Tuning a nanobody against a DUF2218 protein

The target is a DUF2218 domain-containing protein from Alphaproteobacteria. The nanobody's site on it is mostly helical, with contributions from loops and a strand, and mixes charged and nonpolar side chains.

Target sequence: MLKFSADVQTTSASKYLQQLCKHFAHKVTVDYTPEEARVQFPPGRCLMLADTETLRFHCQADNEKAMPVIKDIIERHLVKFAWREELTFQWVNEIPAEAEEILLSPAFMTAPESNDQKEGAGEQAH

Starting nanobody: QVQLQESGGGLVQAGGSLRLSCAASGTTYRIVYMGWYRQAPGKERELVAGITSTGTTEYADSVKGRFTISRDNAKNTVYLQMNSLKPEDTAVYYCAVILLINEDTFKYRDYWGQGTQVTVSS

Co-folded model of the target and the binder:
């Protein structure tokens, strides 16, 4: 299991996040908002986070060979959607601890365990 | 069938340079990754350098600043420029590629060259 991340500088981060997720939703399980996406690829996972200036990718690959496949799919589609600007990818083999907790959670792609039936956490399945 | 044709190995004095080439043929699938690995006698095979189809590179720490990987997507060819060679760089160098067989199911396969010897004399 390999972990890797990239921060992509763009003021269109939420726009690109949503375009990527709409594309991937035709092929794989995706849950997303304008600011956060969770994508389950067959050979790994991707958490995407968008703020006003950065699109962040936090990924896990099942093995060394899956890592460049996931990178290629992300890069190639993002470059296609970002036709008006040049984007730079700087992949590093680490994930911030906060993102790692989300990415490796058993509940990554399942509806959150409901806290809102008693304390305000979602039981709603999507 | 996928074939990998490696060239450019040989004997060189320490401080010298070599350029390795590897051309992939026999496929219409997207080559998502091309890389160079090396193995010295009695040691495990290690990544030297790799490059994605969009040009993103990675290097082993031991070669950073001395080796440069590049690829020509039109020719399906990867290059490794090796400068400031050291005796510790002596190894068999292997080209490897990863093909995306099915984009919808994310199926992929790797293929390996037969290797080319690089020997750096002191």
């Amino acid at each position: 299991m390999l972990k890797f991340s990239a921060d992509v500088q763009t003021t269109s981060a939420s726009k690109y996040l949503q375009q990527l997720c709409k594309h991937f939703a035709h092929k794989v399980t995706v849950d997303y908002t304008p600011e956060e996406a969770r994508v389950q690829f067959p050979p790994g996972r991707c958490l995407m986070l968008a703020d006003t200036e950065t699109l962040r990718f936090h990924c896990q690959a099942d093995n060394e060979k899956a890592m460049p496949v996931i990178k290629d799919i992300i890069e190639r589609h993002l470059v296609k959607f970002a036709w008006r600007e040049e984007l730079t990818f700087q992949w590093v083999n680490e994930i911030p601890a906060e993102a790692e907790e989300i990415l490796l959670s058993p509940a990554f792609m399942t509806a959150p365990e409901s806290n809102d039936q008693k304390e305000g956490a979602g039981e709603q399945a999507h | 069938q996928v074939q990998l044709q490696e060239s450019g190995g040989g004997l060189v004095q320490a401080g010298g340079s070599l350029r390795l080439s590897c051309a992939a043929s026999g496929t219409t699938y997207r080559i998502v990754y091309m890389g160079w690995y090396r193995q010295a006698p009695g040691k495990e095979r290690e990544l030297v350098a790799g490059i994605t189809s969009t040009g993103t590179t990675e290097y082993a720490d031991s070669v950073k600043g001395r080796f440069t990987i590049s690829r020509d997507n039109a020719k399906n060819t990867v290059y490794l420029q090796m400068n400031s060679l050291k005796p510790e760089d002596t190894a068999v160098y292997y080209c490897a590629v990863i093909l995306l067989i099915n984009e919808d199911t994310f199926k992929y396969r790797d293929y390996w060259g037969q290797g080319t010897q690089v020997t750096v004399s002191s």

All structures and binding effects here come from a computer model and its scoring, not from measurement. Mutations are always in the nanobody, and each mutant is built on and compared with the running best, initially the starting design.

In CDR2, T56 hydrogen-bonds to target E75. In CDR3, Y108 hydrogen-bonds to target N63 and lies against K65, A66 and V69. What does T56I+Y108D do?

Prediction: The modelled interaction gets weaker. I56 trades its hydrogen bond for packing against target E75, F89 and W91. D108 forms a salt bridge with target K65 but loses N63 and A66, suggesting that a charge pair may not replace the ring.

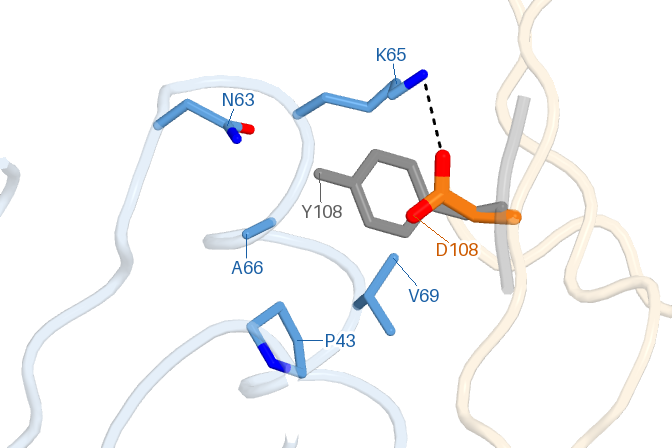
Y108D near target N63, K65, A66 and V69, with the old side chain gray, the new one orange and target residues blue. The close-ups each come from a single predicted structure, whose polar contacts are dashed; the text goes by what most predictions agree on, which may be fewer bonds.

Within CDR3, I98 rests on target K65 and E103 forms a salt bridge with target R76. How does I98T+E103P fare?

Prediction: It is predicted to destabilize the complex greatly. T98 has no lasting contact, and P103 only grazes target K27. Lost packing and charge pairing probably contribute, and proline may also constrain the loop.

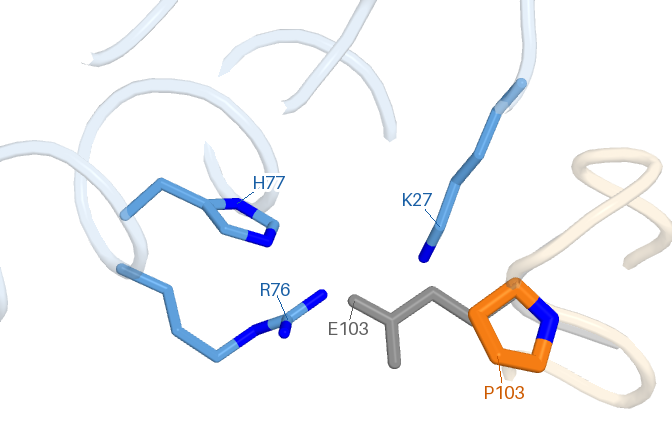
E103P beside target K27, R76 and H77.

In CDR1, R30 lies against target R76 and Y33 against target P68. What follows from R30H+Y33R?

Prediction: The pair is predicted to boost binding and becomes the running best. H30 hydrogen-bonds to target D72 and R76. R33 keeps its packing and forms a salt bridge with target E64, which the nanobody's framework Y37 also reaches. Relieving repulsion between two arginines plausibly helps, although neither mutation is tested alone.

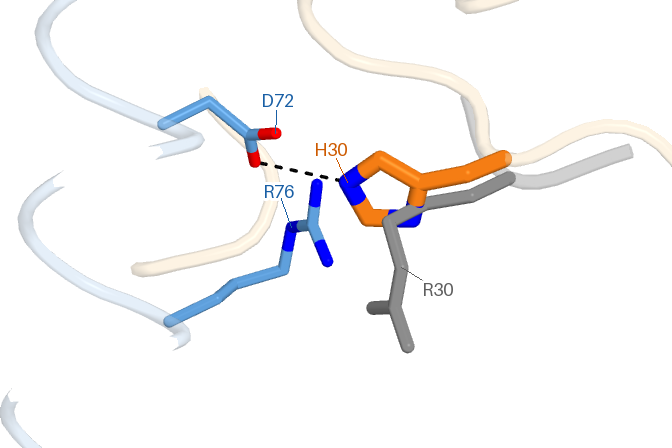
R30H with target D72 and R76, the old binder overlaid on the new pose.

R33 now touches target E64 and P68, while CDR3's D110 pairs with target K65. What about R33L+D110E?

Prediction: This mutant is inferior by the score. E110 keeps the salt bridge and adds hydrogen bonds to target A125 and H126. However, L33 and Y37 both lack contact with target E64, which may outweigh those gains.

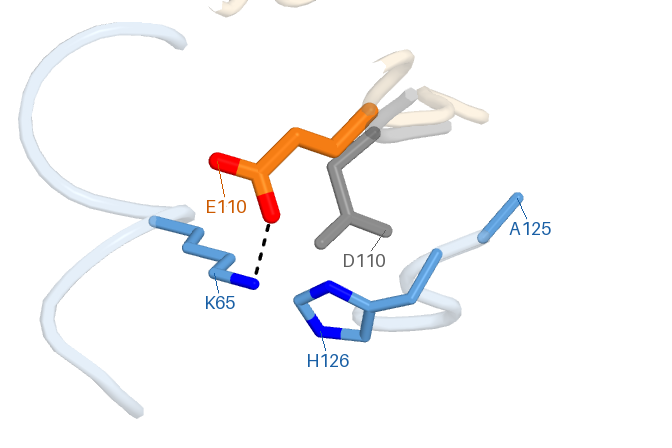
D110E with target K65, A125 and H126.

CDR3's T105 only brushes target P42, whereas Y108 covers target P43, K65, A66 and V69. How does T105W+Y108W compare?

Prediction: It is predicted to diminish binding. W108 keeps the same partners, and W105 reaches target H23, F24, K27, I73 and H77. Yet H30 loses its hydrogen bond to target R76, and R33 and Y37 their polar links to target E64, perhaps because the added bulk disturbs the fit.

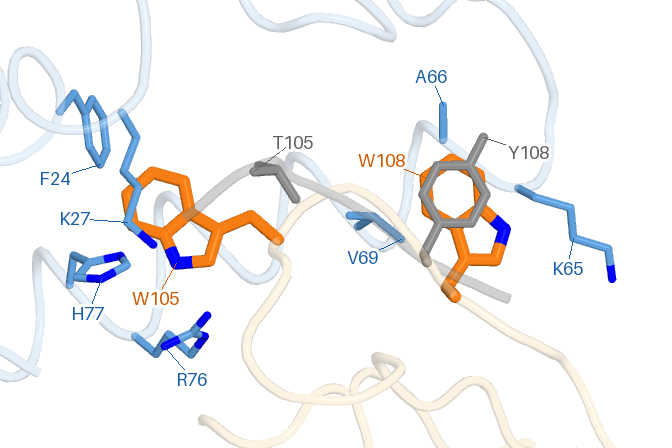
T105W+Y108W among target F24, K27, K65, V69 and H77.

T56 sits at the fringe of target E75 and W91, and Y108 lies on the target patch around V69. What does T56I+Y108M bring?

Prediction: The modelled interaction gets much weaker. I56 meets target E75 and F89, and M108 retains tyrosine's packing partners, but R33 and Y37 let go of target E64. A flexible chain may support this arrangement less well than a ring.

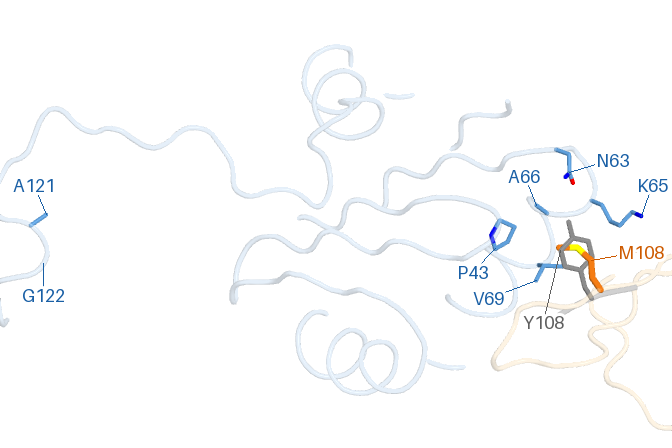
Y108M against target P43, K65, A66 and V69.

CDR3's L100 skims target V69, D72, I73 and R76, while Y108 spans target P43, K65, A66 and V69. What is the effect of L100F+Y108K?

Prediction: The pair is predicted to destabilize the complex. Both new side chains pack only against target V69. Lysine gives up most of the ring's contacts and may be unwelcome near the positive target K65.

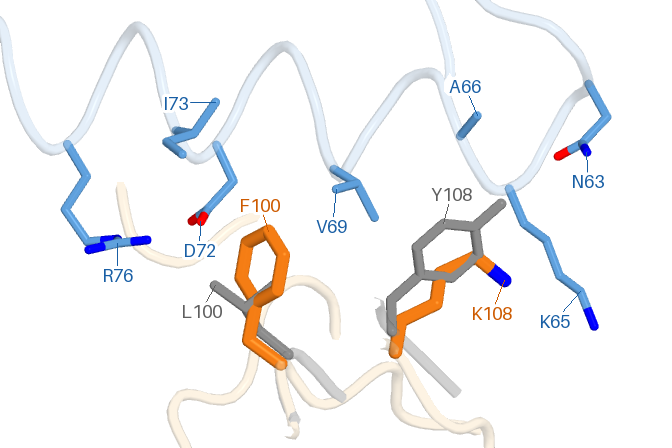
L100F+Y108K near target K65, V69, D72 and I73.

CDR1's V32 touches target P68, V69 and D72, and CDR2's T54 hydrogen-bonds to target E75. Where does V32A+T54N lead?

Prediction: It is superior by the score and is carried forward. A32 touches only target D72, and N54 meets target E75 without a hydrogen bond. R33 loses its salt bridge, but T52 gains a hydrogen bond to target E75 and Y108 regains one to target N63. The benefit may come from neighbours settling differently.

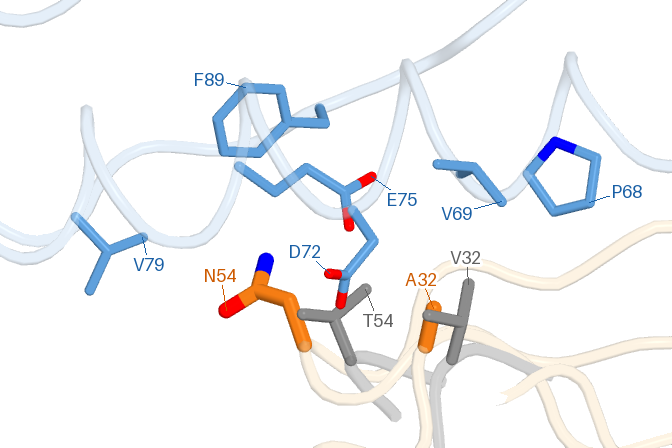
V32A+T54N beside target P68, V69, D72 and E75.

H30 hydrogen-bonds to target D72 and R76, and N54 rests against target E75. What happens with H30L+N54T?

Prediction: The mutant is predicted to diminish binding. T54 recovers its hydrogen bond, but L30 merely leans on target R76, and Y108 loses target P43 and N63. Leucine's inability to replace histidine's polar bonds is a likely cost.

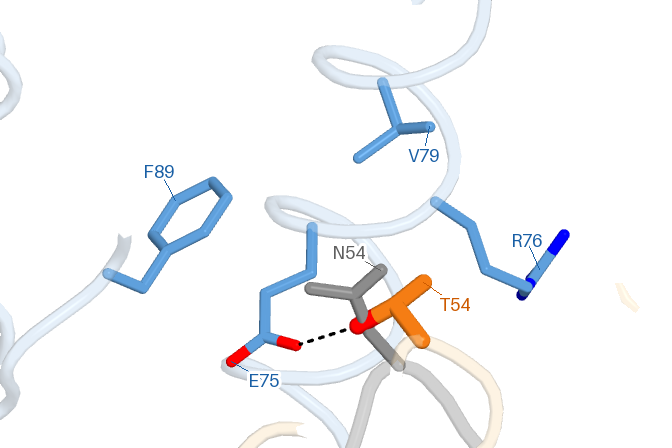
N54T with target E75, R76, V79 and F89.

H30 and E103 both engage target R76, through a hydrogen bond and a salt bridge respectively. How does H30L+E103Y perform?

Prediction: It is far inferior by the score. Y103 packs against target I73, R76 and H77 and hydrogen-bonds to H77, while L30 offers only packing. Target R76 seems to prefer its former polar partners.

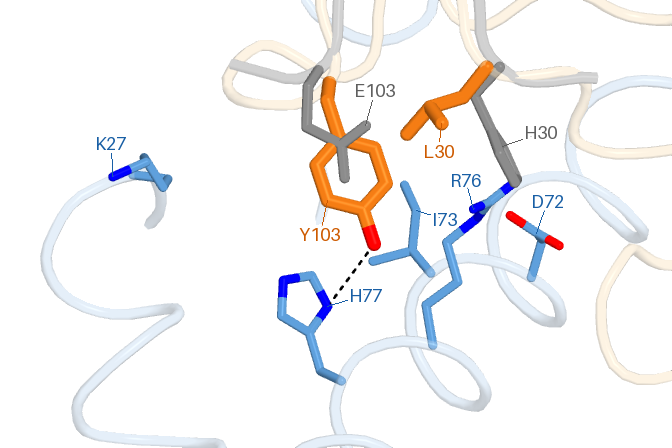
H30L+E103Y around target D72, I73, R76 and H77.

CDR2's S53 hydrogen-bonds to target D72, and Y108 bonds to target N63 while covering its usual patch. What does S53T+Y108N change?

Prediction: The modelled interaction weakens. T53 keeps its bond and also touches target R76, but N108 retains only target V69, and nanobody F106 loses target K27 and V28. The tyrosine may therefore help position its aromatic neighbour.

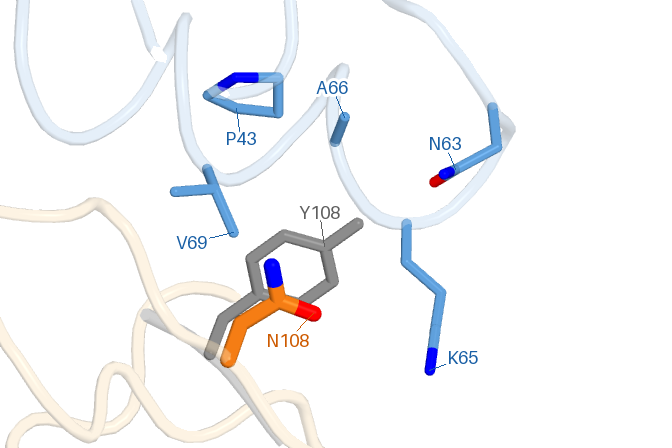
Y108N near target P43, N63, K65, A66 and V69.

T56 now hydrogen-bonds to target E75 and touches W91, while L100 contacts target I73. What comes of T56S+L100I?

Prediction: The pair is predicted to stabilize the complex and becomes the running best. S56 keeps the hydrogen bond without touching target W91, I100 packs against target V69 instead, and Y108 loses its bond to target N63. These contacts do not clearly explain the gain.

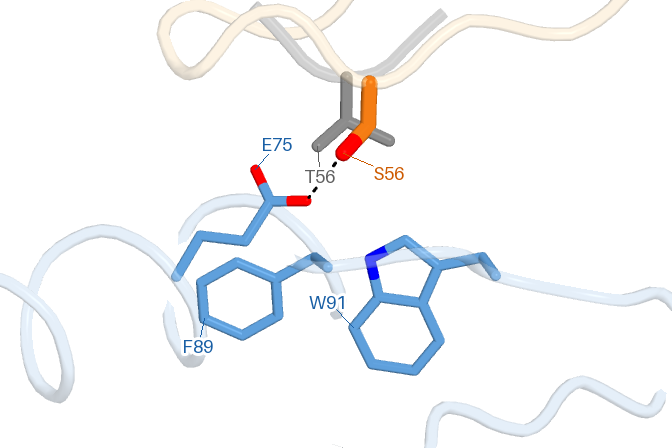
T56S beside target E75, F89 and W91.

E103 and D110 form salt bridges with target R76 and K65, respectively. What is expected of E103M+D110Y?

Prediction: It is predicted to diminish binding sharply. M103 hardly reaches target K27 and R76, and Y110 keeps only packing against target K65. Removing both charge pairs is the likely cause.

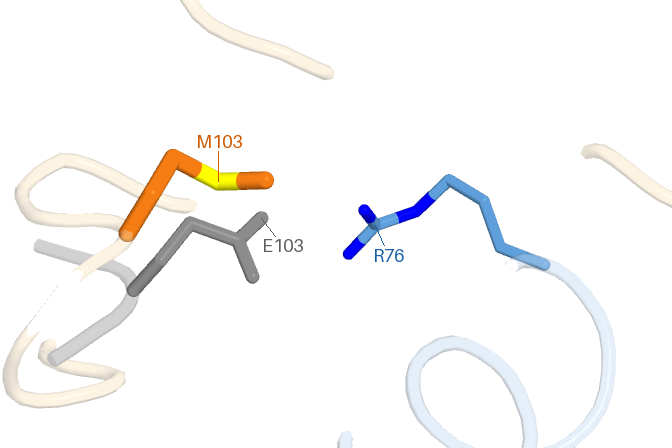
E103M near target R76, the old binder overlaid on the new pose.

CDR3's F106 nestles among target V28, F41, P42, P43 and I73, and D110 pairs with target K65. How does F106Y+D110I turn out?

Prediction: It is about level by the score, so the running best stays. Y106 keeps target F41 and I73 and swaps the rest for F24, K27 and H77. I110 touches target K65 without a salt bridge. Either that bridge is dispensable or the new contacts compensate.

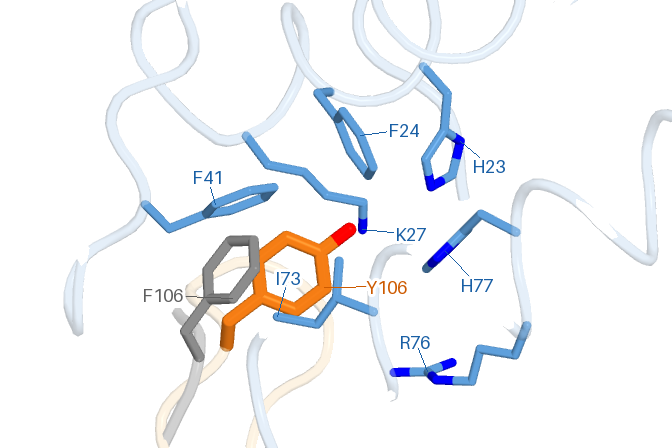
F106Y among target F24, K27, F41, I73 and H77.

CDR2's T52 hydrogen-bonds to target E75, and D110 still pairs with target K65. What results from T52E+D110N?

Prediction: The mutant is predicted to destabilize the complex. E52 touches target P68 and forms a salt bridge with K71, but N110 lacks the old bridge, D104 loses its bridge to target K27, and S56 its bond to target E75. The new charge pair apparently cannot cover these losses.

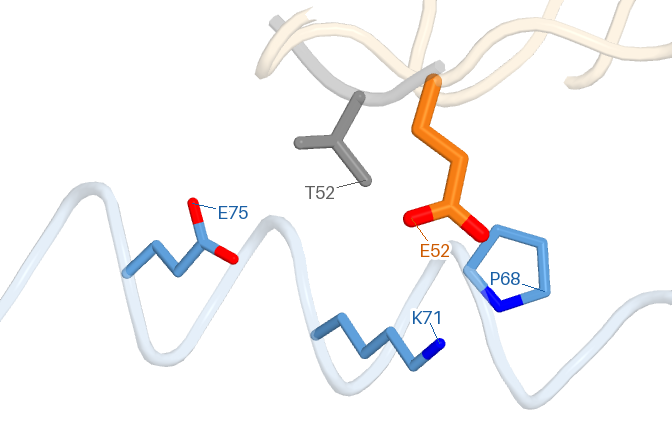
T52E with target P68, K71 and E75.

S56 hydrogen-bonds to target E75, and F106 occupies the nonpolar patch around target F41 and I73. What does S56T+F106G do?

Prediction: The modelled interaction gets weaker. The nanobody shifts position, T56 has no persistent contact, and G106 only grazes target P43, V69 and I73. Removing the ring probably takes away a hydrophobic anchor.

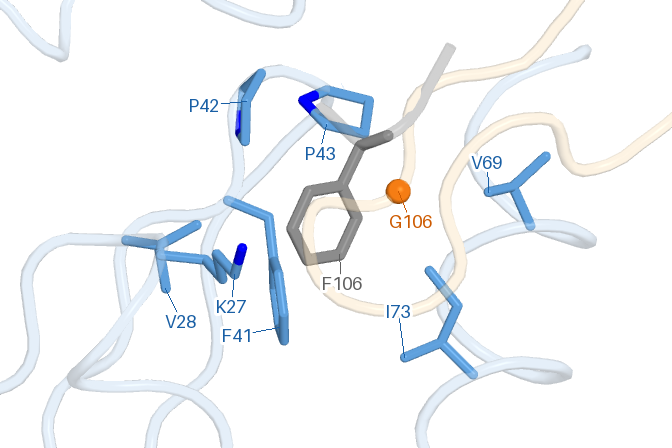
F106G amid target V28, F41, P42, P43 and I73.

The overall best carries R30H+V32A+Y33R+T54N+T56S+L100I. It is far superior to the start by the score, and its interface is modelled with confidence.

Final nanobody: QVQLQESGGGLVQAGGSLRLSCAASGTTYHIARMGWYRQAPGKERELVAGITSNGSTEYADSVKGRFTISRDNAKNTVYLQMNSLKPEDTAVYYCAVILIINEDTFKYRDYWGQGTQVTVSS

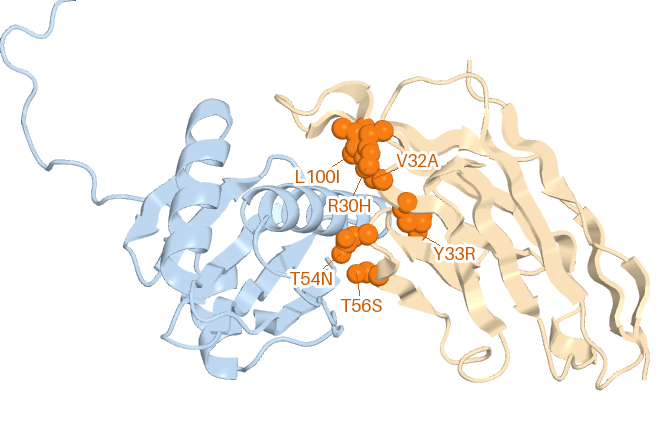
The final complex, with the target pale blue, the nanobody pale orange and side chains that differ from the start as orange spheres.

The predictions favor aromatic packing from CDR3, flanked by acidic side chains. F106 covers the target patch around F41 and I73, and Y108 the one around A66 and V69, while I98 and I100 add packing against target K65 and V69. E103, D104 and D110 pair with target R76, K27 and K65, respectively. Every mutant that replaces E103 fares much worse, whereas the case for D110 is mixed.

In CDR1 and CDR2, the predictions favor histidine at 30 to bond with target D72 and R76, a small residue at 32, arginine at 33 near target E64 and P68, and compact, neutral polar residues at 52, 53, 54 and 56 facing target D72 and E75. They disfavor leucine at 30, isoleucine at 56, removal of the ring at 106 and every tested replacement of Y108. Because all mutations come in pairs, each preference for a single position remains an inference.